Client: The target is a polymer-forming cytoskeletal family protein from Borreliaceae: MPVNIVDSYKWDCKLDSSLTFRGKLKFEGTLYLDSSFEGEISSKGGVLFIGKNSKVITNVVICDTLIVEGILKGNVNAASKVYLNSGCKIYGDVKTKKIFINDNIIFDGKCEMIKSNEIVDLFSFTVSQIKDTLQ

The starting nanobody, numbered sequentially, is: DVQLVESGGGLVQPGGSLRLSCAASGDIRRINDMGWYRQAPGKQRELVATIISKRFIYYADSVKGRFTISRDNAKNTVYLQMNSLRPEDTAVYYCNADTRYSSGSSLEYWGQGTLVTVSS

The two are predicted to dock like this:
């Protein structure tokens, strides 16, 4: 039931199975997740890409950079950057230094922005958008 | 330190094409992300395209399908191929690079900018 895919190995990886992975996932480097996952995901300095076919349910995702095309239910602590590609859905709060948001996304939560190397004045906003593909 | 040198800007008619180049030099081994921002008169600087961790690509929706970002790792150069240019693409285009250190800190570098004008 817990899925321990990579605890201590640095590697570039893709997870694209119809199976739901559960447990604690720690990674270094880059991880492309294109499957369902429930549990904890963490990486010191890593880049996580949540693909279009992913549904991730977590308390928090901890990484340096997060790229989302699929569905994420849970909070995000990304030390540097978050990229929200068109069609993604995020339900939870995002804490990061920079966030980039494309059109046609759902973001239902608060965004906490952290300024680098200064006394940090945090600001937050709530964004909720329903995908609307106009032709 | 890292130095970024852009080239390829200019004047072009609507529907035309331009290719921007940005060569990185200096302490380039720590460069993690490289990409392009643009700033039109009276507007905030916006992300156009970036290559993240040398492999993942992000495009702003406004340029998707028209612009292509690529990287020559041997030359540490990133390119932005801009096709089907529109007057609203007129802006100063800036190369941007981020580094990453093991402590989790990072430094951000900017080029001087290159002007792209799309006009009849």
């Amino acid at each position: 039931m817990p899925v321990n895919i990579v605890d201590s190995y640095k590697w570039d990886c893709k997870l694209d199975s119809s199976l739901t992975f559960r447990g604690k996932l720690k990674f270094e480097g880059t991880l492309y997740l294109d499957s369902s996952f429930e549990g904890e995901i963490s990486s010191k300095g890593g880049v996580l890409f949540i693909g279009k076919n992913s549904k991730v349910i977590t308390n928090v995702v901890i990484c340096d950079t997060l790229i989302v095309e699929g569905i994420l239910k849970g909070n995000v602590n990304a030390a540097s950057k978050v990229y929200l590609n068109s069609g993604c859905k995020i339900y939870g709060d995002v804490k990061t230094k920079k966030i980039f948001i494309n059109d046609n996304i759902i973001f239902d939560g608060k965004c906490e922005m952290i300024k680098s190397n200064e006394i940090v004045d945090l600001f937050s906003f709530t964004v909720s958008q329903i995908k609307d593909t106009l032709q | 330190d890292v130095q970024l040198v852009e080239s390829g800007g200019g004047l072009v008619q609507p529907g035309g094409s331009l290719r921007l180049s940005c060569a990185a030099s200096g302490d380039i081994r720590r460069i993690n992300d490289m990409g392009w921002y643009r700033q039109a008169p009276g507007k905030q600087r916006e992300l156009v395209a970036t290559i993240i961790s040398k492999r993942f690509i992000y495009y702003a929706d406004s340029v998707k399908g028209r612009f292509t970002i690529s990287r020559d790792n041997a030359k540490n150069t990133v390119y932005l191929q801009m096709n089907s240019l529109r007057p609203e693409d007129t802006a100063v285009y800036y190369c941007n690079a981020d580094t990453r250190y093991s402590s989790g800190s990072s430094l951000e570098y900017w080029g001087q900018g290159t002007l792209v004008t799309v006009s009849s």

Consultant: Every structure and outcome here is a computer prediction, with nothing measured in a lab.

Client: The first candidate changes aspartate 98 to glutamate, arginine 100 to lysine and serine 103 to proline, all in CDR3.

Consultant: Asp98 pairs with target Lys81 and Arg100 with target Asp64, while Ser103 has no steady partner. Predicted binding is stronger, making this the incumbent. In a shifted pose, the longer Glu98 reaches both target Lys81 and Lys98, Lys100 keeps its salt bridge, and Pro103 rests against target Lys44 and Gly45. The binder's Gly104 also gains backbone hydrogen bonds. Any of the three substitutions could be responsible.

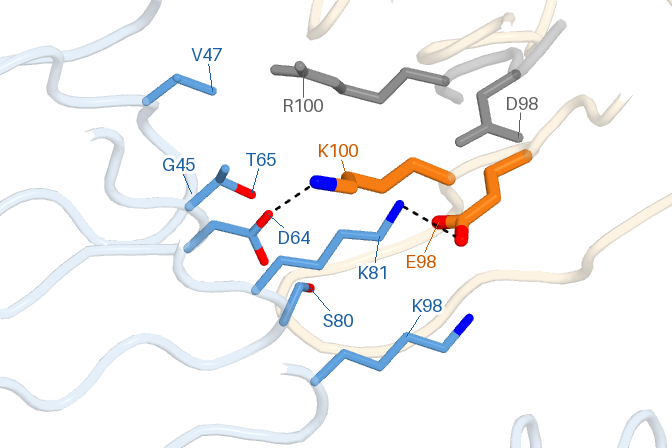
Arginine 100 to lysine and aspartate 98 to glutamate near target Asp64, Lys81 and Lys98, with old side chains gray, new ones orange and target residues blue. Only one of the repeated predictions is pictured each time, with dashes for its possible hydrogen bonds; some don't hold up in repeat predictions, and the text doesn't count them.

Client: What about threonine 50 to isoleucine with glycine 104 to proline?

Consultant: Thr50 touches target Tyr83, and Gly104's backbone bonds to target Asp64, Ser80 and Lys97. Predicted binding is far weaker, with no reliable pose. Proline lacks a backbone NH and may disrupt those bonds, though Ile50 could share the blame.

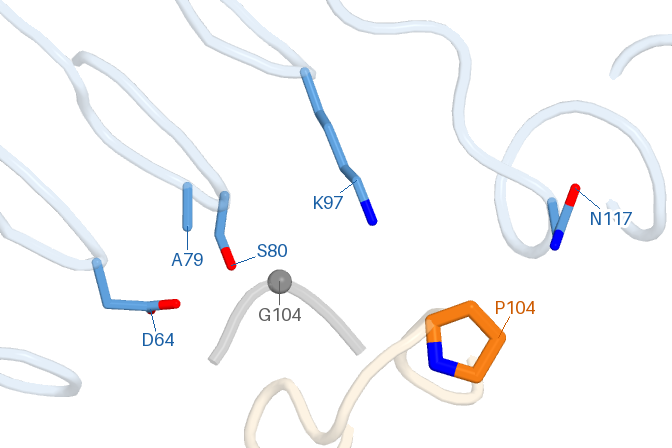
Glycine 104 to proline, overlaid on the incumbent's pose, near target Asp64, Ser80 and Lys97.

Client: And isoleucine 52 to threonine with phenylalanine 56 to arginine, in CDR2?

Consultant: Ile52 contacts target Ile67 and Tyr83; Phe56 covers target Trp11, Thr30, Val47, Phe49 and Ile67. This is expected to be a far weaker binder. Its placement is uncertain, but polar side chains probably suit that greasy patch poorly.

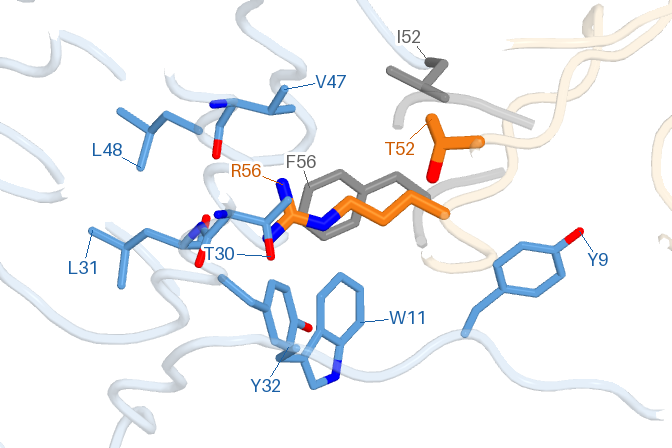
Phenylalanine 56 to arginine and isoleucine 52 to threonine, overlaid on the incumbent's pose, near target Trp11, Thr30 and Val47.

Client: Suppose isoleucine 52 to threonine comes with tyrosine 58 to glutamate and lysine 100 to threonine.

Consultant: Besides Ile52's packing and Lys100's salt bridge, that involves Tyr58, which lies against target Tyr83, Asn85 and Asn102. The set is computed to be highly unfavorable and yields no dependable structure. Losing hydrophobic bulk and a charge pair together may be too much.

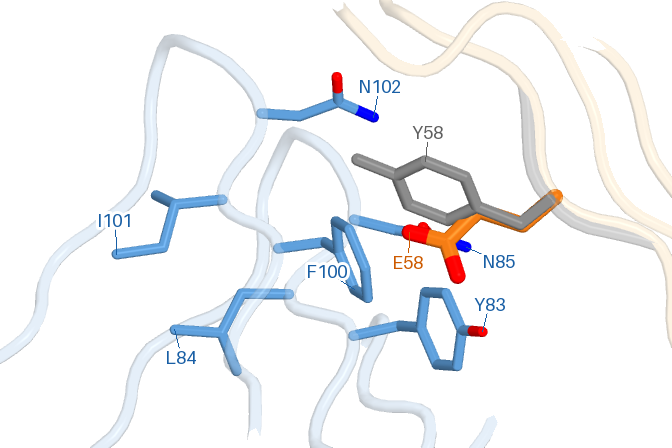
Tyrosine 58 to glutamate, overlaid on the incumbent's pose, near target Tyr83, Asn85 and Asn102.

Client: How about serine 106 to histidine and glutamate 108 to valine?

Consultant: Ser106 has no lasting contact, and Glu108 pairs with target Lys98. Predicted binding is much weaker, without a trustworthy pose. Valine cannot form that salt bridge, which is the likelier cause.

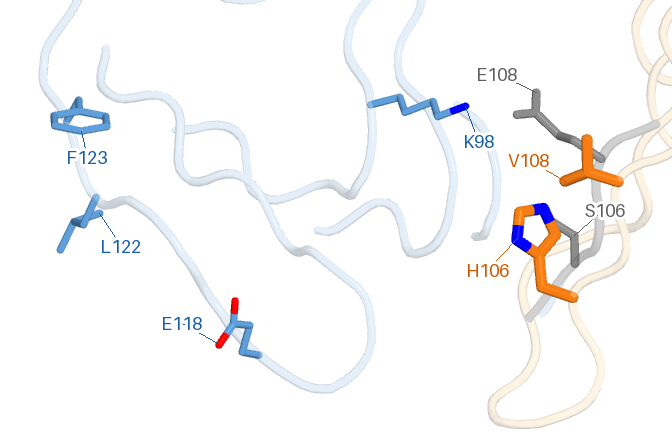
Glutamate 108 to valine and serine 106 to histidine near target Lys98 and Glu118.

Client: Glycine 104 to threonine with leucine 107 to valine?

Consultant: Gly104 makes its backbone bonds, while Leu107 has no regular partner. The pair is computed to be unfavorable. Thr104 keeps only the bond to target Lys97, Pro103 loses its packing, and Glu98 lets go of target Lys98. The loop may need glycine's flexibility to sit close.

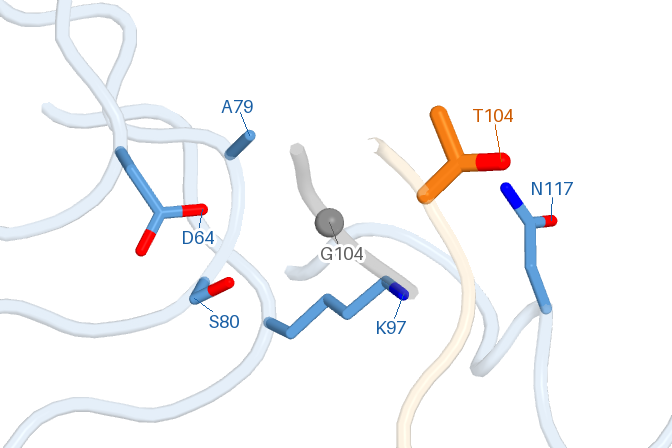
Glycine 104 to threonine near target Asp64, Ser80 and Lys97.

Client: What happens with tyrosine 58 to tryptophan and glutamate 108 to aspartate?

Consultant: Tyr58 lies on target Tyr83 and hydrogen-bonds to target Asn102; Glu108 pairs with target Lys98. Predicted binding is about the same, so the incumbent stays. Trp58 still covers Tyr83 but bonds to target Asn85, and Asp108 keeps the salt bridge. Both apparently preserve the useful chemistry.

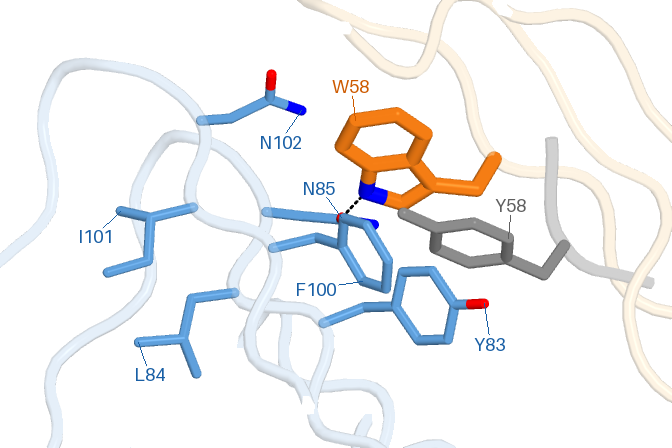
Tyrosine 58 to tryptophan near target Tyr83, Asn85 and Asn102.

Client: And phenylalanine 56 to isoleucine with serine 105 to glutamine?

Consultant: Phe56 occupies the hydrophobic patch, and Ser105 grazes target Lys97. This candidate is expected to be a stronger binder and becomes the incumbent. Ile56 touches target Thr30, Phe49 and Ile67, while Gln105 still only grazes Lys97. The contacts don't explain the gain, but position 56 evidently needs no ring.

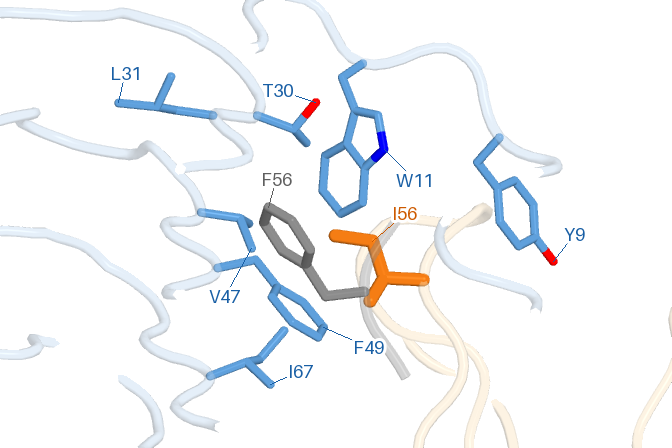
Phenylalanine 56 to isoleucine near target Thr30, Phe49 and Ile67.

Client: What of aspartate 33 to asparagine, in CDR1, with arginine 55 to histidine?

Consultant: Asp33 forms a salt bridge with target Lys81, and Arg55 another with target Asp12. Predicted binding is far weaker, and no convincing pose emerges. Both replacements are largely neutral, so both bridges probably disappear.

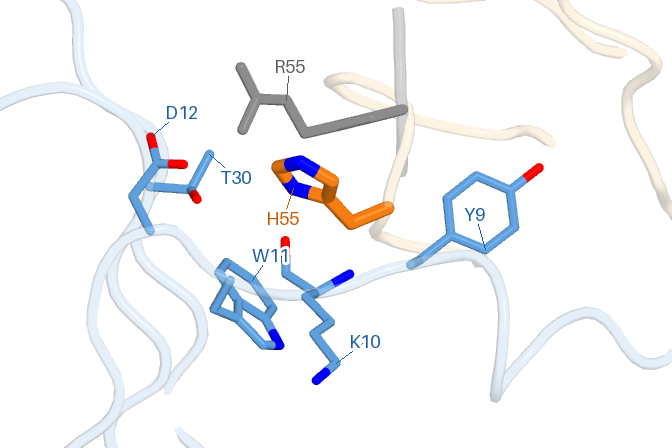
Arginine 55 to histidine near target Lys10, Asp12 and Thr30.

Client: Lysine 100 to tyrosine and glutamine 105 to leucine?

Consultant: Lys100 pairs with target Asp64, and Gln105 brushes target Lys97. The change is computed to be very unfavorable. The pose moves, Tyr100 only skims target Gly45 and Asp64, and Leu105 finds no steady partner. Asp64 seems to want a positive charge opposite it.

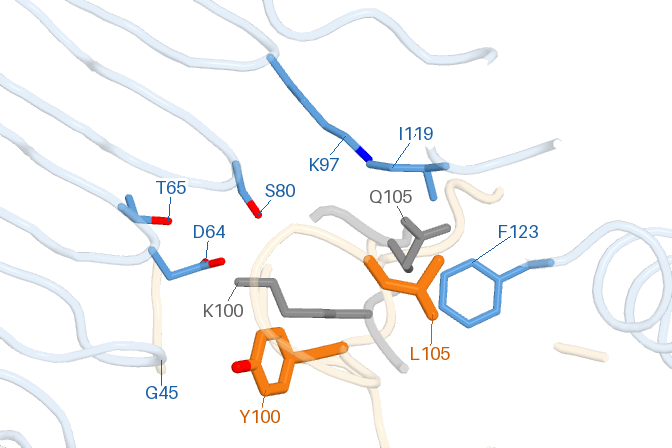
Lysine 100 to tyrosine and glutamine 105 to leucine near target Gly45, Asp64 and Lys97.

Client: How do isoleucine 57 to serine and tyrosine 58 to valine fare?

Consultant: Ile57 has no stable contact; Tyr58 meets target Tyr83, Asn85 and Asn102. Expect a weaker binder. Val58 touches target Ile67 and Tyr83 in a shifted pose, and the binder's Asp61 loses hydrogen bonds to target Ser86 and Asn102. Valine's inability to offer a side-chain hydrogen bond may loosen this edge.

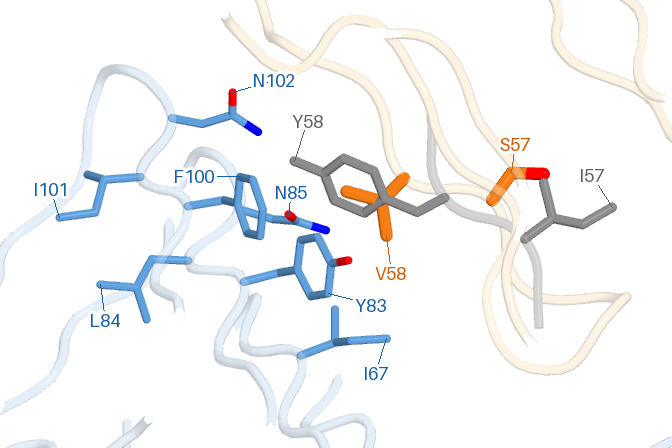
Tyrosine 58 to valine and isoleucine 57 to serine near target Ile67, Tyr83 and Asn102.

Client: Then isoleucine 57 to leucine, tyrosine 58 to leucine and tyrosine 59 to phenylalanine?

Consultant: Ile57 is free, while Tyr58 and the backbone of Tyr59 both bond to target Asn102. Predicted binding is much weaker. Leu57 grazes target Val6, Leu58 contacts target Ile67 and Tyr83, and Phe59 hardly reaches Asn102. Asp61 loses a bond there too, so the polar network appears to unravel.

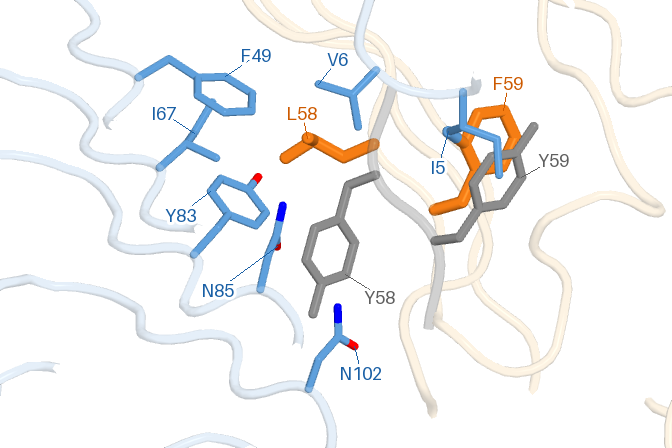
Tyrosine 58 to leucine and tyrosine 59 to phenylalanine near target Ile67, Tyr83 and Asn102.

Client: And isoleucine 57 to proline with tyrosine 58 to tryptophan?

Consultant: Again, Ile57 lacks a partner, and Tyr58 sits on target Tyr83 and bonds to target Asn102. This pair is computed to be favorable and is carried forward. Trp58 packs against Tyr83 and bonds to target Asn85. Pro57 makes no steady contact but may stiffen the backbone. Tryptophan brought no gain in its earlier pairing, so it can't be credited alone.

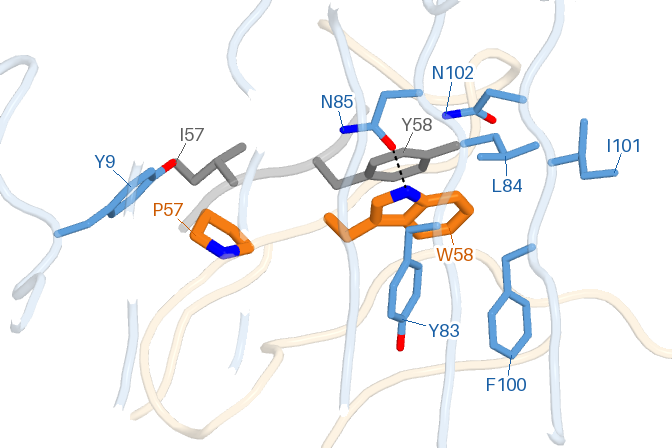
Tyrosine 58 to tryptophan and isoleucine 57 to proline near target Tyr83 and Asn85.

Client: Serine 53 to alanine with glutamate 108 to aspartate?

Consultant: Ser53 lightly touches target Thr30 and Val47, and Glu108 pairs with target Lys98. Predicted binding is essentially unchanged, and the incumbent stands. Both replacements keep those contacts despite a pose shift, suggesting that either acid serves at 108.

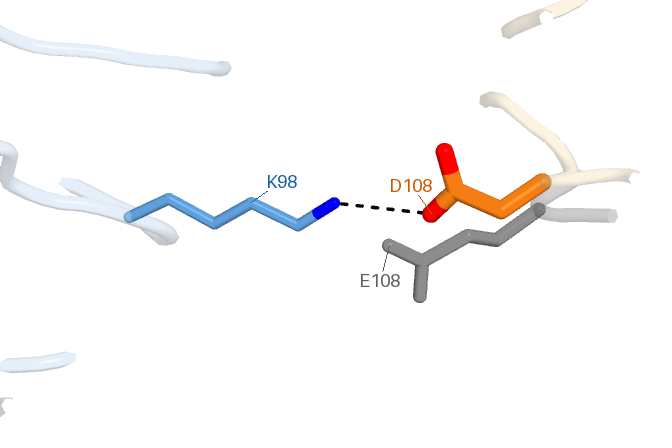
Glutamate 108 to aspartate beside target Lys98.

Client: What about threonine 50 to arginine and serine 106 to lysine?

Consultant: Thr50 now just brushes target Tyr83, and Ser106 remains unpartnered. This is expected to be a much weaker binder, with no credible pose. Added positive charge may be repelled by the target's lysines, and arginine could crowd Tyr83.

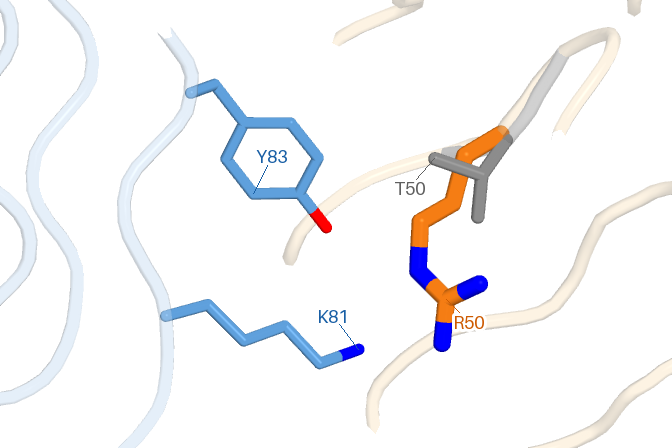
Threonine 50 to arginine, overlaid on the incumbent's pose, near target Lys81 and Tyr83.

Client: Aspartate 33 to glutamate with arginine 55 to isoleucine?

Consultant: Asp33 pairs with target Lys81. Arg55 pairs with target Asp12 and hydrogen-bonds to target Thr30 and the Lys10 backbone. Predicted binding is weaker. Glu33 keeps its bridge and adds a bond to target Tyr83, but Ile55 merely rests on Thr30. Arginine's lost polar contacts are the likelier cost.

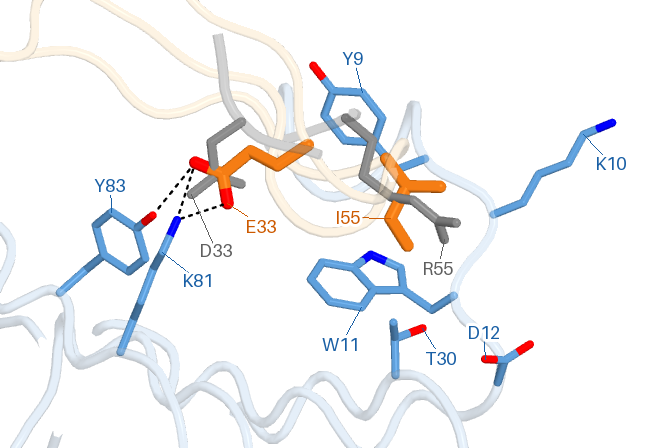
Arginine 55 to isoleucine and aspartate 33 to glutamate near target Asp12, Thr30 and Lys81.

Client: And isoleucine 52 to tyrosine with proline 57 to tyrosine?

Consultant: Ile52 sits against target Ile67 and Tyr83, while Pro57 has no consistent contact. The substitutions are computed to be strongly unfavorable. Tyr52 additionally reaches target Val47 and Thr65, and Tyr57 grazes the hydrophobic patch. But the pose shifts, and CDR3 loses contacts with target Lys98 and Gly45. Extra bulk may displace the binder.

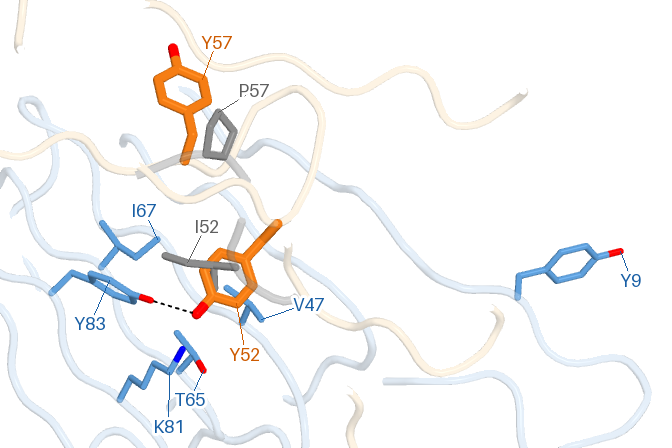
Isoleucine 52 to tyrosine and proline 57 to tyrosine near target Val47, Ile67 and Tyr83.

Client: How about serine 106 to asparagine and leucine 107 to tyrosine?

Consultant: Neither original holds a steady contact. Predicted binding stays level, leaving the incumbent in place. Asn106 bonds to target Ser80 and Tyr107 skims target Asn117, but these contacts seem to add little.

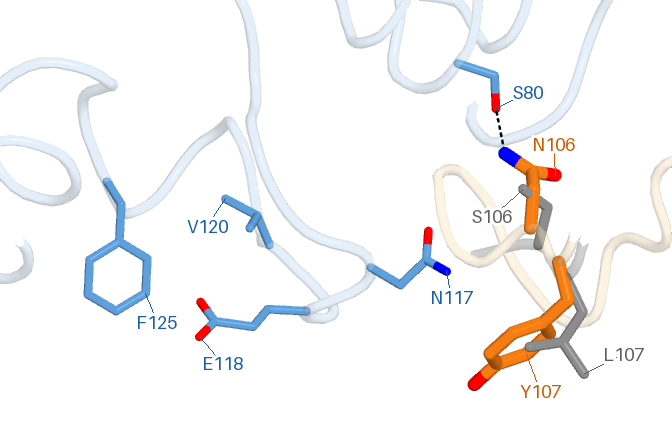
Serine 106 to asparagine and leucine 107 to tyrosine near target Ser80 and Asn117.

Client: Which design is best overall?

Consultant: The one carrying Ile56, Pro57, Trp58, Glu98, Lys100, Pro103 and Gln105. Its modelled interface is confident, and its predicted binding is far stronger than the starting nanobody's: DVQLVESGGGLVQPGGSLRLSCAASGDIRRINDMGWYRQAPGKQRELVATIISKRIPWYADSVKGRFTISRDNAKNTVYLQMNSLRPEDTAVYYCNAETKYSPGQSLEYWGQGTLVTVSS

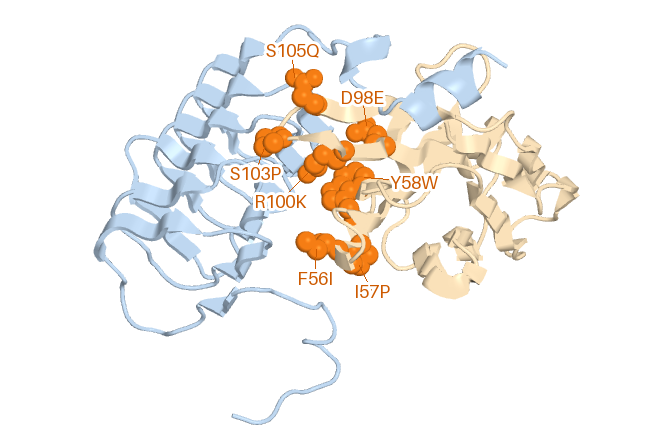
The whole final complex, with the target pale blue, the binder pale orange and side chains that differ from the start as orange spheres.

Client: So what does this target want from a binder?

Consultant: The predictions favor a hydrophobic center flanked by matched charges. Isoleucines at binder positions 52 and 56 cover the patch around target Phe49, Ile67 and Tyr83. Position 58 suits an aromatic that can hydrogen-bond, with Tyr59 and Asp61 holding target Asn102. Acids at 33, 98 and 108 meet target Lys81 and Lys98, while Arg55 and Lys100 meet target Asp12 and Asp64. Pro103 and Gly104 bring CDR3 close to the surface.

Since the substitutions come in groups, individual roles are inferred. Still, the predictions argue against neutralizing those charges, replacing Gly104, putting polar residues in the hydrophobic center, adding bulk at 50 or 52, or using an aliphatic side chain at 58.